Scientist: Which surface of the target, a conjugative transposon protein, does this 66-residue minibinder cover?

The target sequence is MEMKYVVPDMVQSFGTLEFAGESEPIFERDKNNRRVLARRSYNLYSDVQKGENVVVEIPVQAGEKKFKYEQKVKLVNPKLYGRGYAIGDMGHTDYVLVADDIVAVEEK

The starting binder is SSELEREKIRFIKRVVENSFSGGATSSSMRVLAELVSEEEPNTFRVTLLFEGRIFIFVVELEDLLQ

Colleague: It covers the target's N-terminal stretch and neighbouring strands. The binder's first helix lies against target Met1, Met3, Val6 and Leu80 through Gly82. Its third strand pairs with the backbone of target Asp9 and reaches target Phe14, Gln49 and Tyr95. All structures and binding changes here are computed, with none measured in a lab.

Scientist: Take the best design so far as the baseline for each candidate. Can the binder swaps E51Y/F57I be regarded as beneficial?

Colleague: No, they are predicted to be detrimental. In the baseline, binder Glu51 grazes target Thr93 and binder Phe57 rests on target Val6. The candidate cannot be placed reliably, so its contacts offer no explanation.

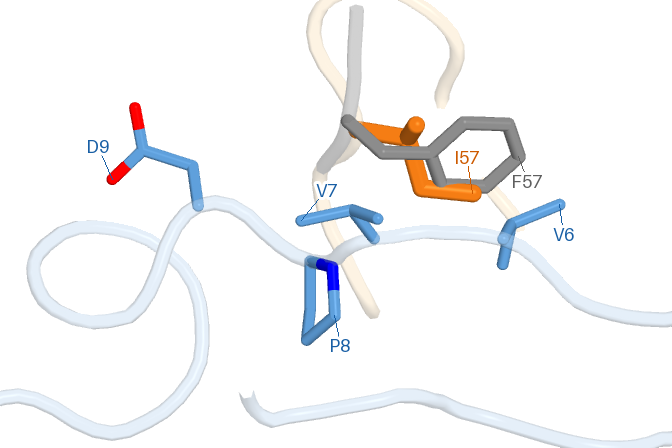
F57I is shown near target Val6 and Asp9, with the old side chain gray, the new one orange and target residues blue. The close-ups each come from a single predicted structure, whose polar contacts are dashed; the description keeps to bonds found in a majority of the models.

Scientist: What does I56V do to binding?

Colleague: Nothing notable; predicted binding holds steady, and the baseline stays. Either residue hydrogen-bonds through its backbone to target Asp9 and Ser13 and touches target Gln12, so the lost methyl group seems dispensable.

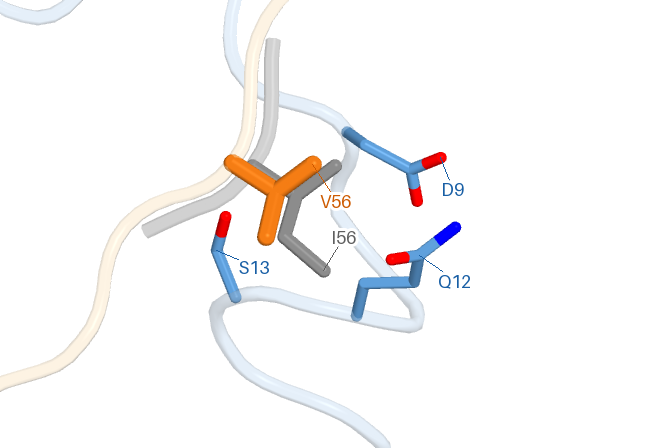
I56V is shown beside target Asp9, Gln12 and Ser13.

Scientist: Does V15Y/F55Q reduce the binder's affinity?

Colleague: Yes, predicted affinity drops sharply. Binder Val15 normally meets target Met1 and Met3, while binder Phe55 sits among target Phe14, Leu80 and Tyr95. Polar glutamine probably suits that greasy patch poorly, but no dependable pose emerges and either swap could be responsible.

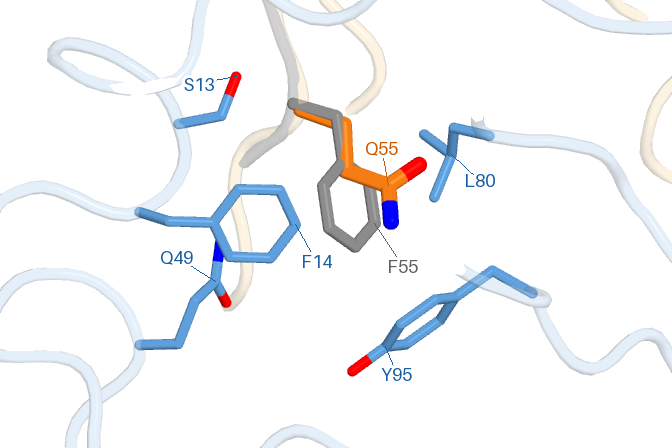
F55Q is overlaid on the earlier design's pose, near target Phe14, Leu80 and Tyr95.

Scientist: I need a binder at least as good as the baseline. Does V16F clear that bar?

Colleague: No, it is predicted to fall far short. Val16 on the binder's helix lies against target Met3. A phenyl ring may be too bulky there, though the candidate's placement is too uncertain to show it.

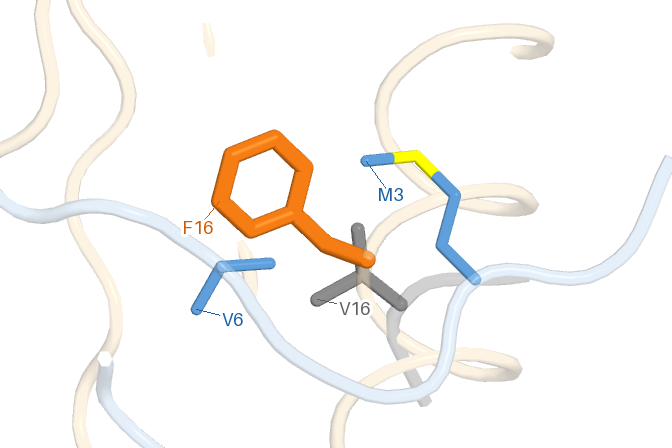
V16F is shown with target Met3 and Val6.

Scientist: Can F55V/F57I/L64F be considered helpful for engaging the target?

Colleague: No, it is modelled as harmful, with no trustworthy pose. It removes the binder's rings facing target Phe14 and Val6, and enlarges the loop residue touching target Met3. Lost packing and crowding are both plausible causes.

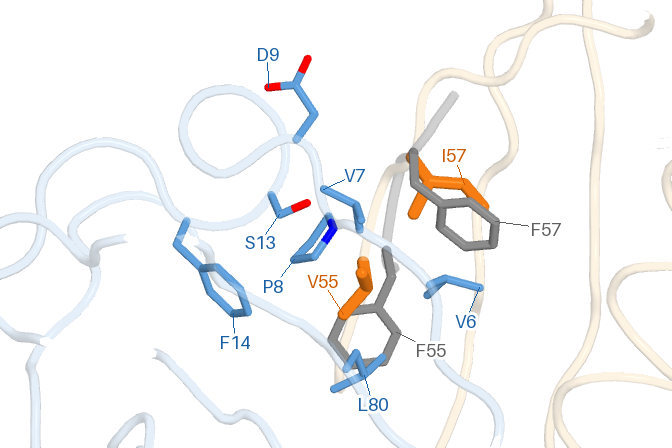
F55V/F57I is shown near target Val6, Phe14 and Leu80.

Scientist: How does S21A affect binding?

Colleague: Computed binding hardly moves. This binder helix position hydrogen-bonds to target Thr93 through its backbone, which alanine also does. The starting design remains the baseline.

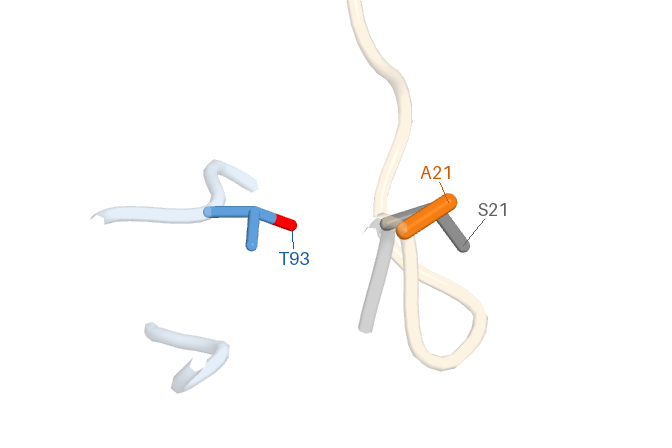
S21A is shown beside target Thr93.

Scientist: Does T25P/S27P/I56V lower affinity?

Colleague: No, it raises predicted affinity and becomes the baseline. Neither binder loop position had a steady contact, and now Pro25 just brushes target Gly91. Binder Phe20 trades target Val6 for Tyr95 and gains a backbone hydrogen bond with target Asp94. Since I56V alone is neutral, the prolines may help by stiffening the loop, though neither is isolated.

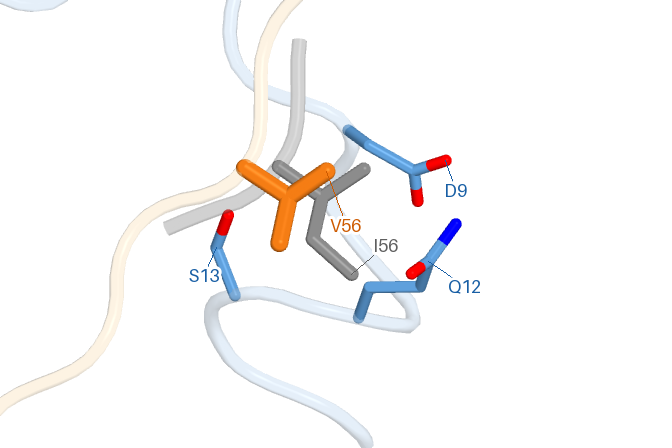
I56V is shown with target Asp9, Gln12 and Ser13.

Scientist: Does R53E/I54F/F57Y at least match that baseline?

Colleague: No, it falls short in the prediction. Binder Arg53 forms a salt bridge with target Glu52, whereas glutamate puts like charges together. The pose shifts, and binder Val15 and Val16 leave target Met3. Repulsion is a reasonable suspect, but the other swaps may contribute.

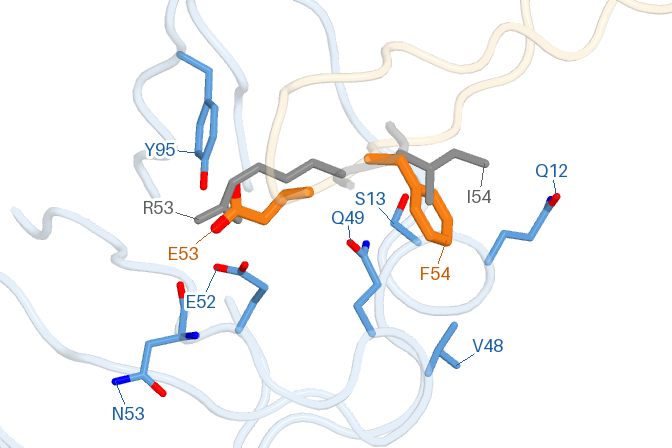
R53E/I54F is shown near target Gln49, Glu52 and Tyr95.

Scientist: Can F50D be regarded as beneficial?

Colleague: Yes, it is predicted to be, and it carries forward. Phe50, on the binder's second strand, lies against target Thr93 and Tyr95. Aspartate still touches that tyrosine and adds a hydrogen bond to it, while binder Phe20 regains target Val6. A small polar partner appears to suit this spot.

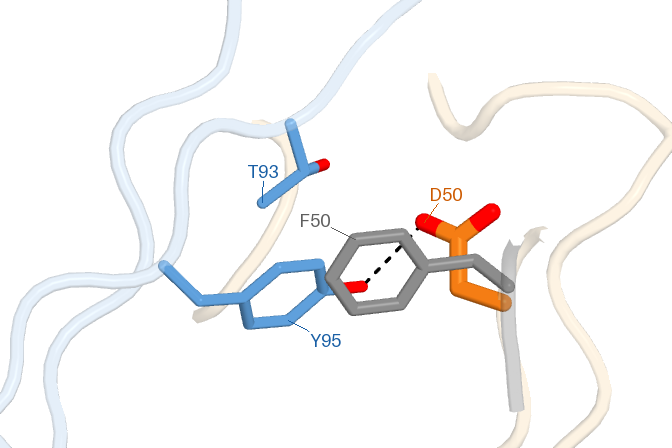
F50D is shown beside target Thr93 and Tyr95.

Scientist: What does L4E/D50Q do to binding?

Colleague: It weakens modelled binding. Binder position 4 has no lasting contact either way. Binder Gln50 hydrogen-bonds to target Thr93 and Tyr95 but lacks aspartate's packing against the tyrosine, and binder Phe20 loses target Leu80 and Tyr81. The added hydrogen bonds may not repay the lost packing.

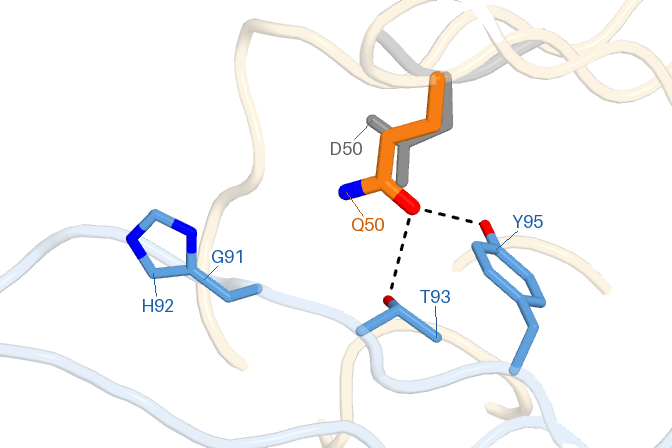
D50Q is shown near target Thr93 and Tyr95.

Scientist: Does S21A/E60P reduce affinity?

Colleague: No, expected affinity stays about level, and the baseline stands. Binder position 21 skims target Gly84 and Thr93 with either side chain, and binder position 60 makes no stable contact. A new backbone hydrogen bond from binder Pro25 to target Gly91 brings no evident gain.

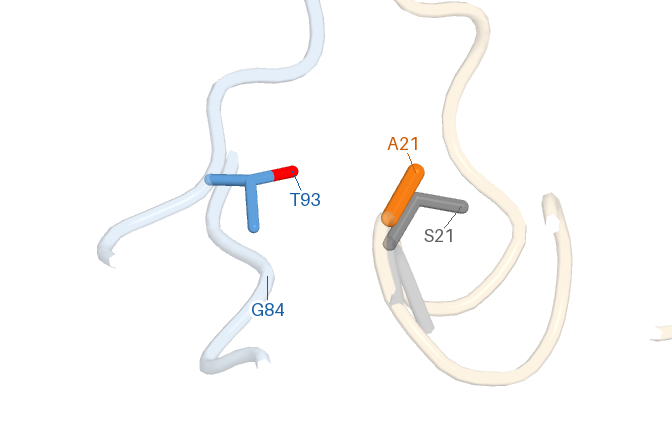
S21A is shown with target Gly84 and Thr93.

Scientist: Is S1G/S21A/P27A at least as good as the baseline?

Colleague: Yes, it is a predicted match, though it is not carried forward. Binder position 1 stays off the interface and position 21 remains marginal. Binder Pro27 touches target Met90 in the baseline and alanine does not, suggesting that contact matters little.

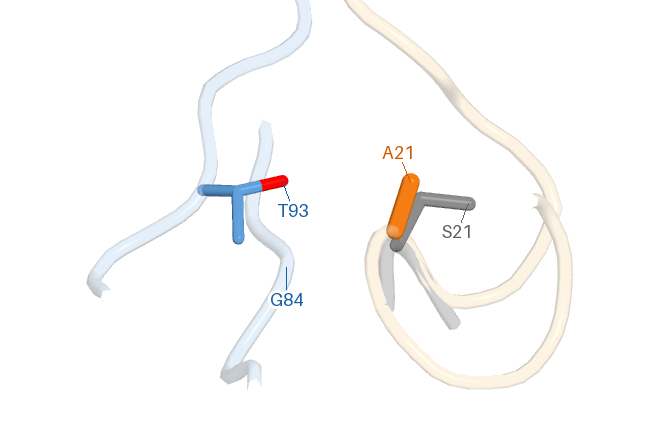
S21A is shown near target Gly84 and Thr93.

Scientist: Can F20N be counted as a benefit?

Colleague: No, it is computed to be severely detrimental. Binder Phe20 nestles against target Val6, Leu80, Tyr81, Gly82 and Tyr95. Asparagine keeps the backbone hydrogen bond to target Thr93 but loses all that packing, which points to the ring as a hydrophobic anchor.

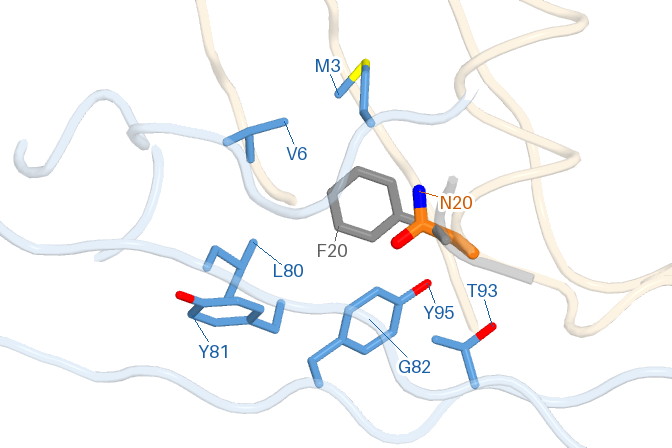
F20N is shown among target Val6, Leu80, Tyr81, Gly82 and Tyr95.

Scientist: What happens to binding with V16W?

Colleague: It weakens greatly in the prediction. Tryptophan meets target Val6 instead of Met3, and binder Val15, Ser19 and Leu64 each lose an interaction with that methionine. Together with V16F, this suggests a large ring disrupts the snug fit around target Met3.

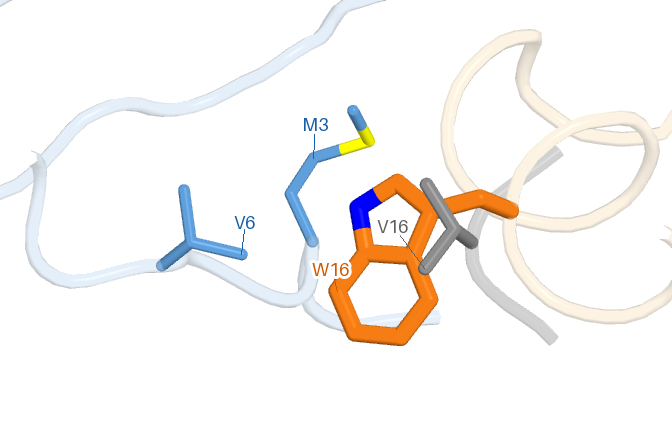
V16W is shown beside target Met3 and Val6.

Scientist: Does N18R/D50W cost the binder affinity?

Colleague: Yes, it reduces predicted affinity. Binder Arg18 leans on target Glu2, which asparagine only grazed. Binder Trp50 spreads over target Thr93, Asp94 and Tyr95 without aspartate's hydrogen bond, and binder Phe20 and Leu48 lose that tyrosine. Binder Glu51 also nears the like-charged target Asp94. Bulk at position 50 may displace better contacts, although the swaps are not separated.

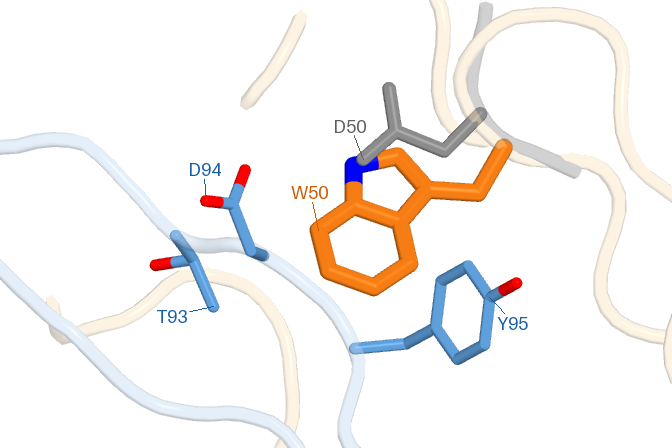
D50W is shown with target Thr93, Asp94 and Tyr95.

Scientist: Does V16D/S19Y/L64I clear the bar set by the baseline?

Colleague: No, it is predicted to miss badly. All three original binder residues touch target Met3, and serine also hydrogen-bonds to its backbone. Binder Asp16 and Ile64 make no steady contact, while binder Tyr19 meets target Val6 instead. Added charge and bulk probably dismantle the methionine's nonpolar surroundings.

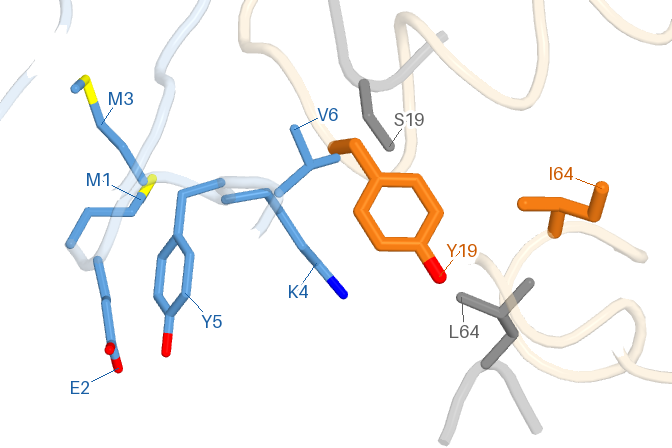
S19Y/L64I is shown along target Met1 through Val6.

Scientist: Can A24H/F55Y be regarded as beneficial for engagement?

Colleague: Yes, it is modelled as beneficial, and both swaps join the baseline. Ala24 in the binder's loop scarcely reaches target Gly91, whereas histidine lies along target Gly84, Tyr85 and Ala86. Binder Tyr55 preserves the ring contacts with target Phe14, Leu80 and Tyr95. The wider footprint could explain the gain, but neither swap is assessed alone.

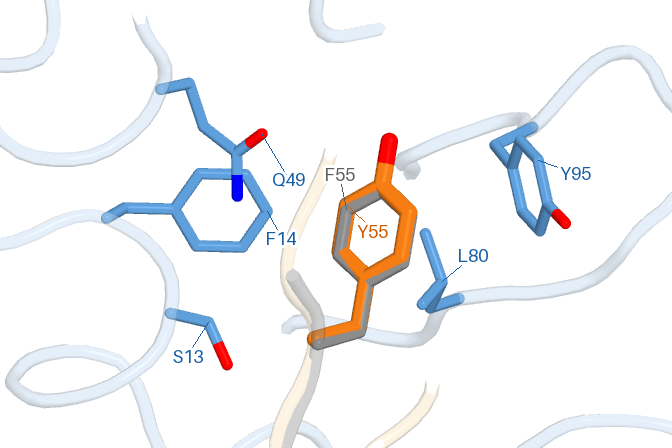
F55Y is shown among target Phe14, Leu80 and Tyr95.

Scientist: What does F20P/I54T/V56A do to binding?

Colleague: It weakens predicted binding drastically. Binder positions 54 and 56 keep their backbone hydrogen bonds, but binder Pro20 rests only on target Gly82 and Thr93, and binder Ser19 loses its bond to target Met3. Removing the ring is a likely contributor, as with F20N, and proline may also distort the helix.

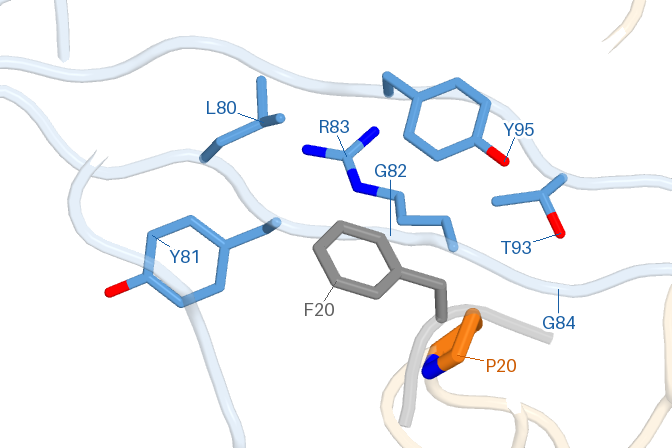
F20P is shown near target Leu80, Gly82, Thr93 and Tyr95.

Scientist: Does S19K/V56L reduce affinity?

Colleague: Yes, computed affinity falls steeply. Binder Leu56 retains the backbone bonds to target Asp9 and Ser13. Binder Lys19 still touches target Met3 but lacks serine's hydrogen bond, and binder Val15 and Val16 come away from that methionine. Serine may hold this segment in place, though leucine could share the blame.

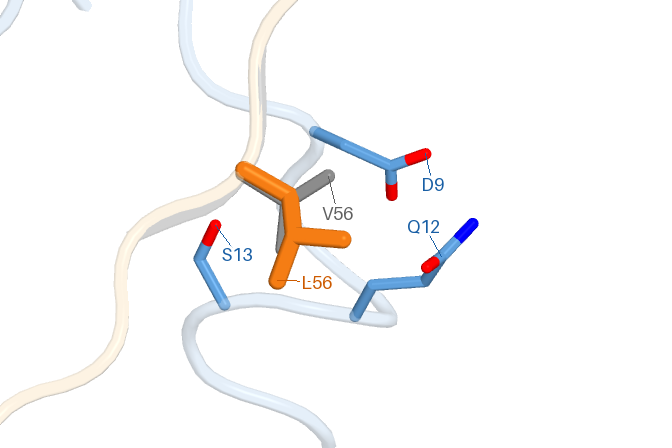
V56L is shown beside target Asp9, Gln12 and Ser13.

Scientist: Which design is best overall?

Colleague: The one carrying A24H/T25P/S27P/F50D/F55Y/I56V. It is predicted to bind far better than the start, with a confidently modelled interface.

Its sequence is SSELEREKIRFIKRVVENSFSGGHPSPSMRVLAELVSEEEPNTFRVTLLDEGRIYVFVVELEDLLQ

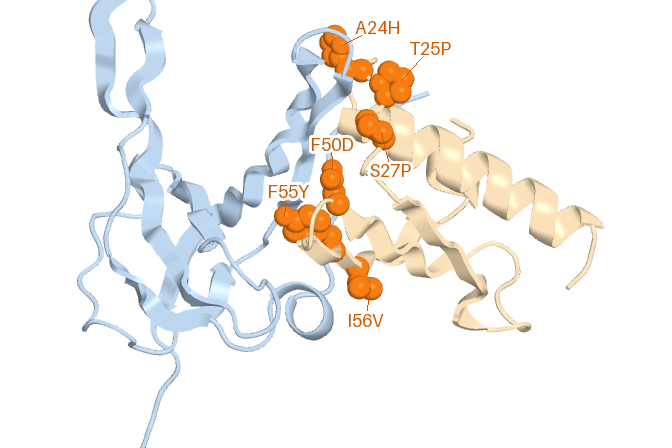
The whole final complex is shown with the target pale blue, the binder pale orange and side chains that differ from the start as orange spheres.

Scientist: So what does this target want from a binder?

Colleague: The predictions favor aromatic rings at binder positions 20 and 55, both against target Leu80 and Tyr95. The evidence is clearest for Phe20, while position 55 accommodates phenylalanine or tyrosine. Around target Met3, they favor the binder's compact Val16 and hydrogen-bonding Ser19, supported by nonpolar Val15 and Leu64.

At binder position 50, they favor aspartate, which both touches and hydrogen-bonds to target Tyr95. Valine or isoleucine serves at binder position 56, where the backbone pairs with target Asp9. The binder loop with His24, Pro25 and Pro27 is favored too, as is keeping Arg53 and Phe57, although that evidence comes from combined swaps and Pro27 looks replaceable.

They argue against losing the ring at binder position 20 or adding one at 16. Less directly, they discourage charge at 16, long side chains at 19, glutamine or tryptophan at 50, nonaromatic residues at 55, and an acid facing target Glu52.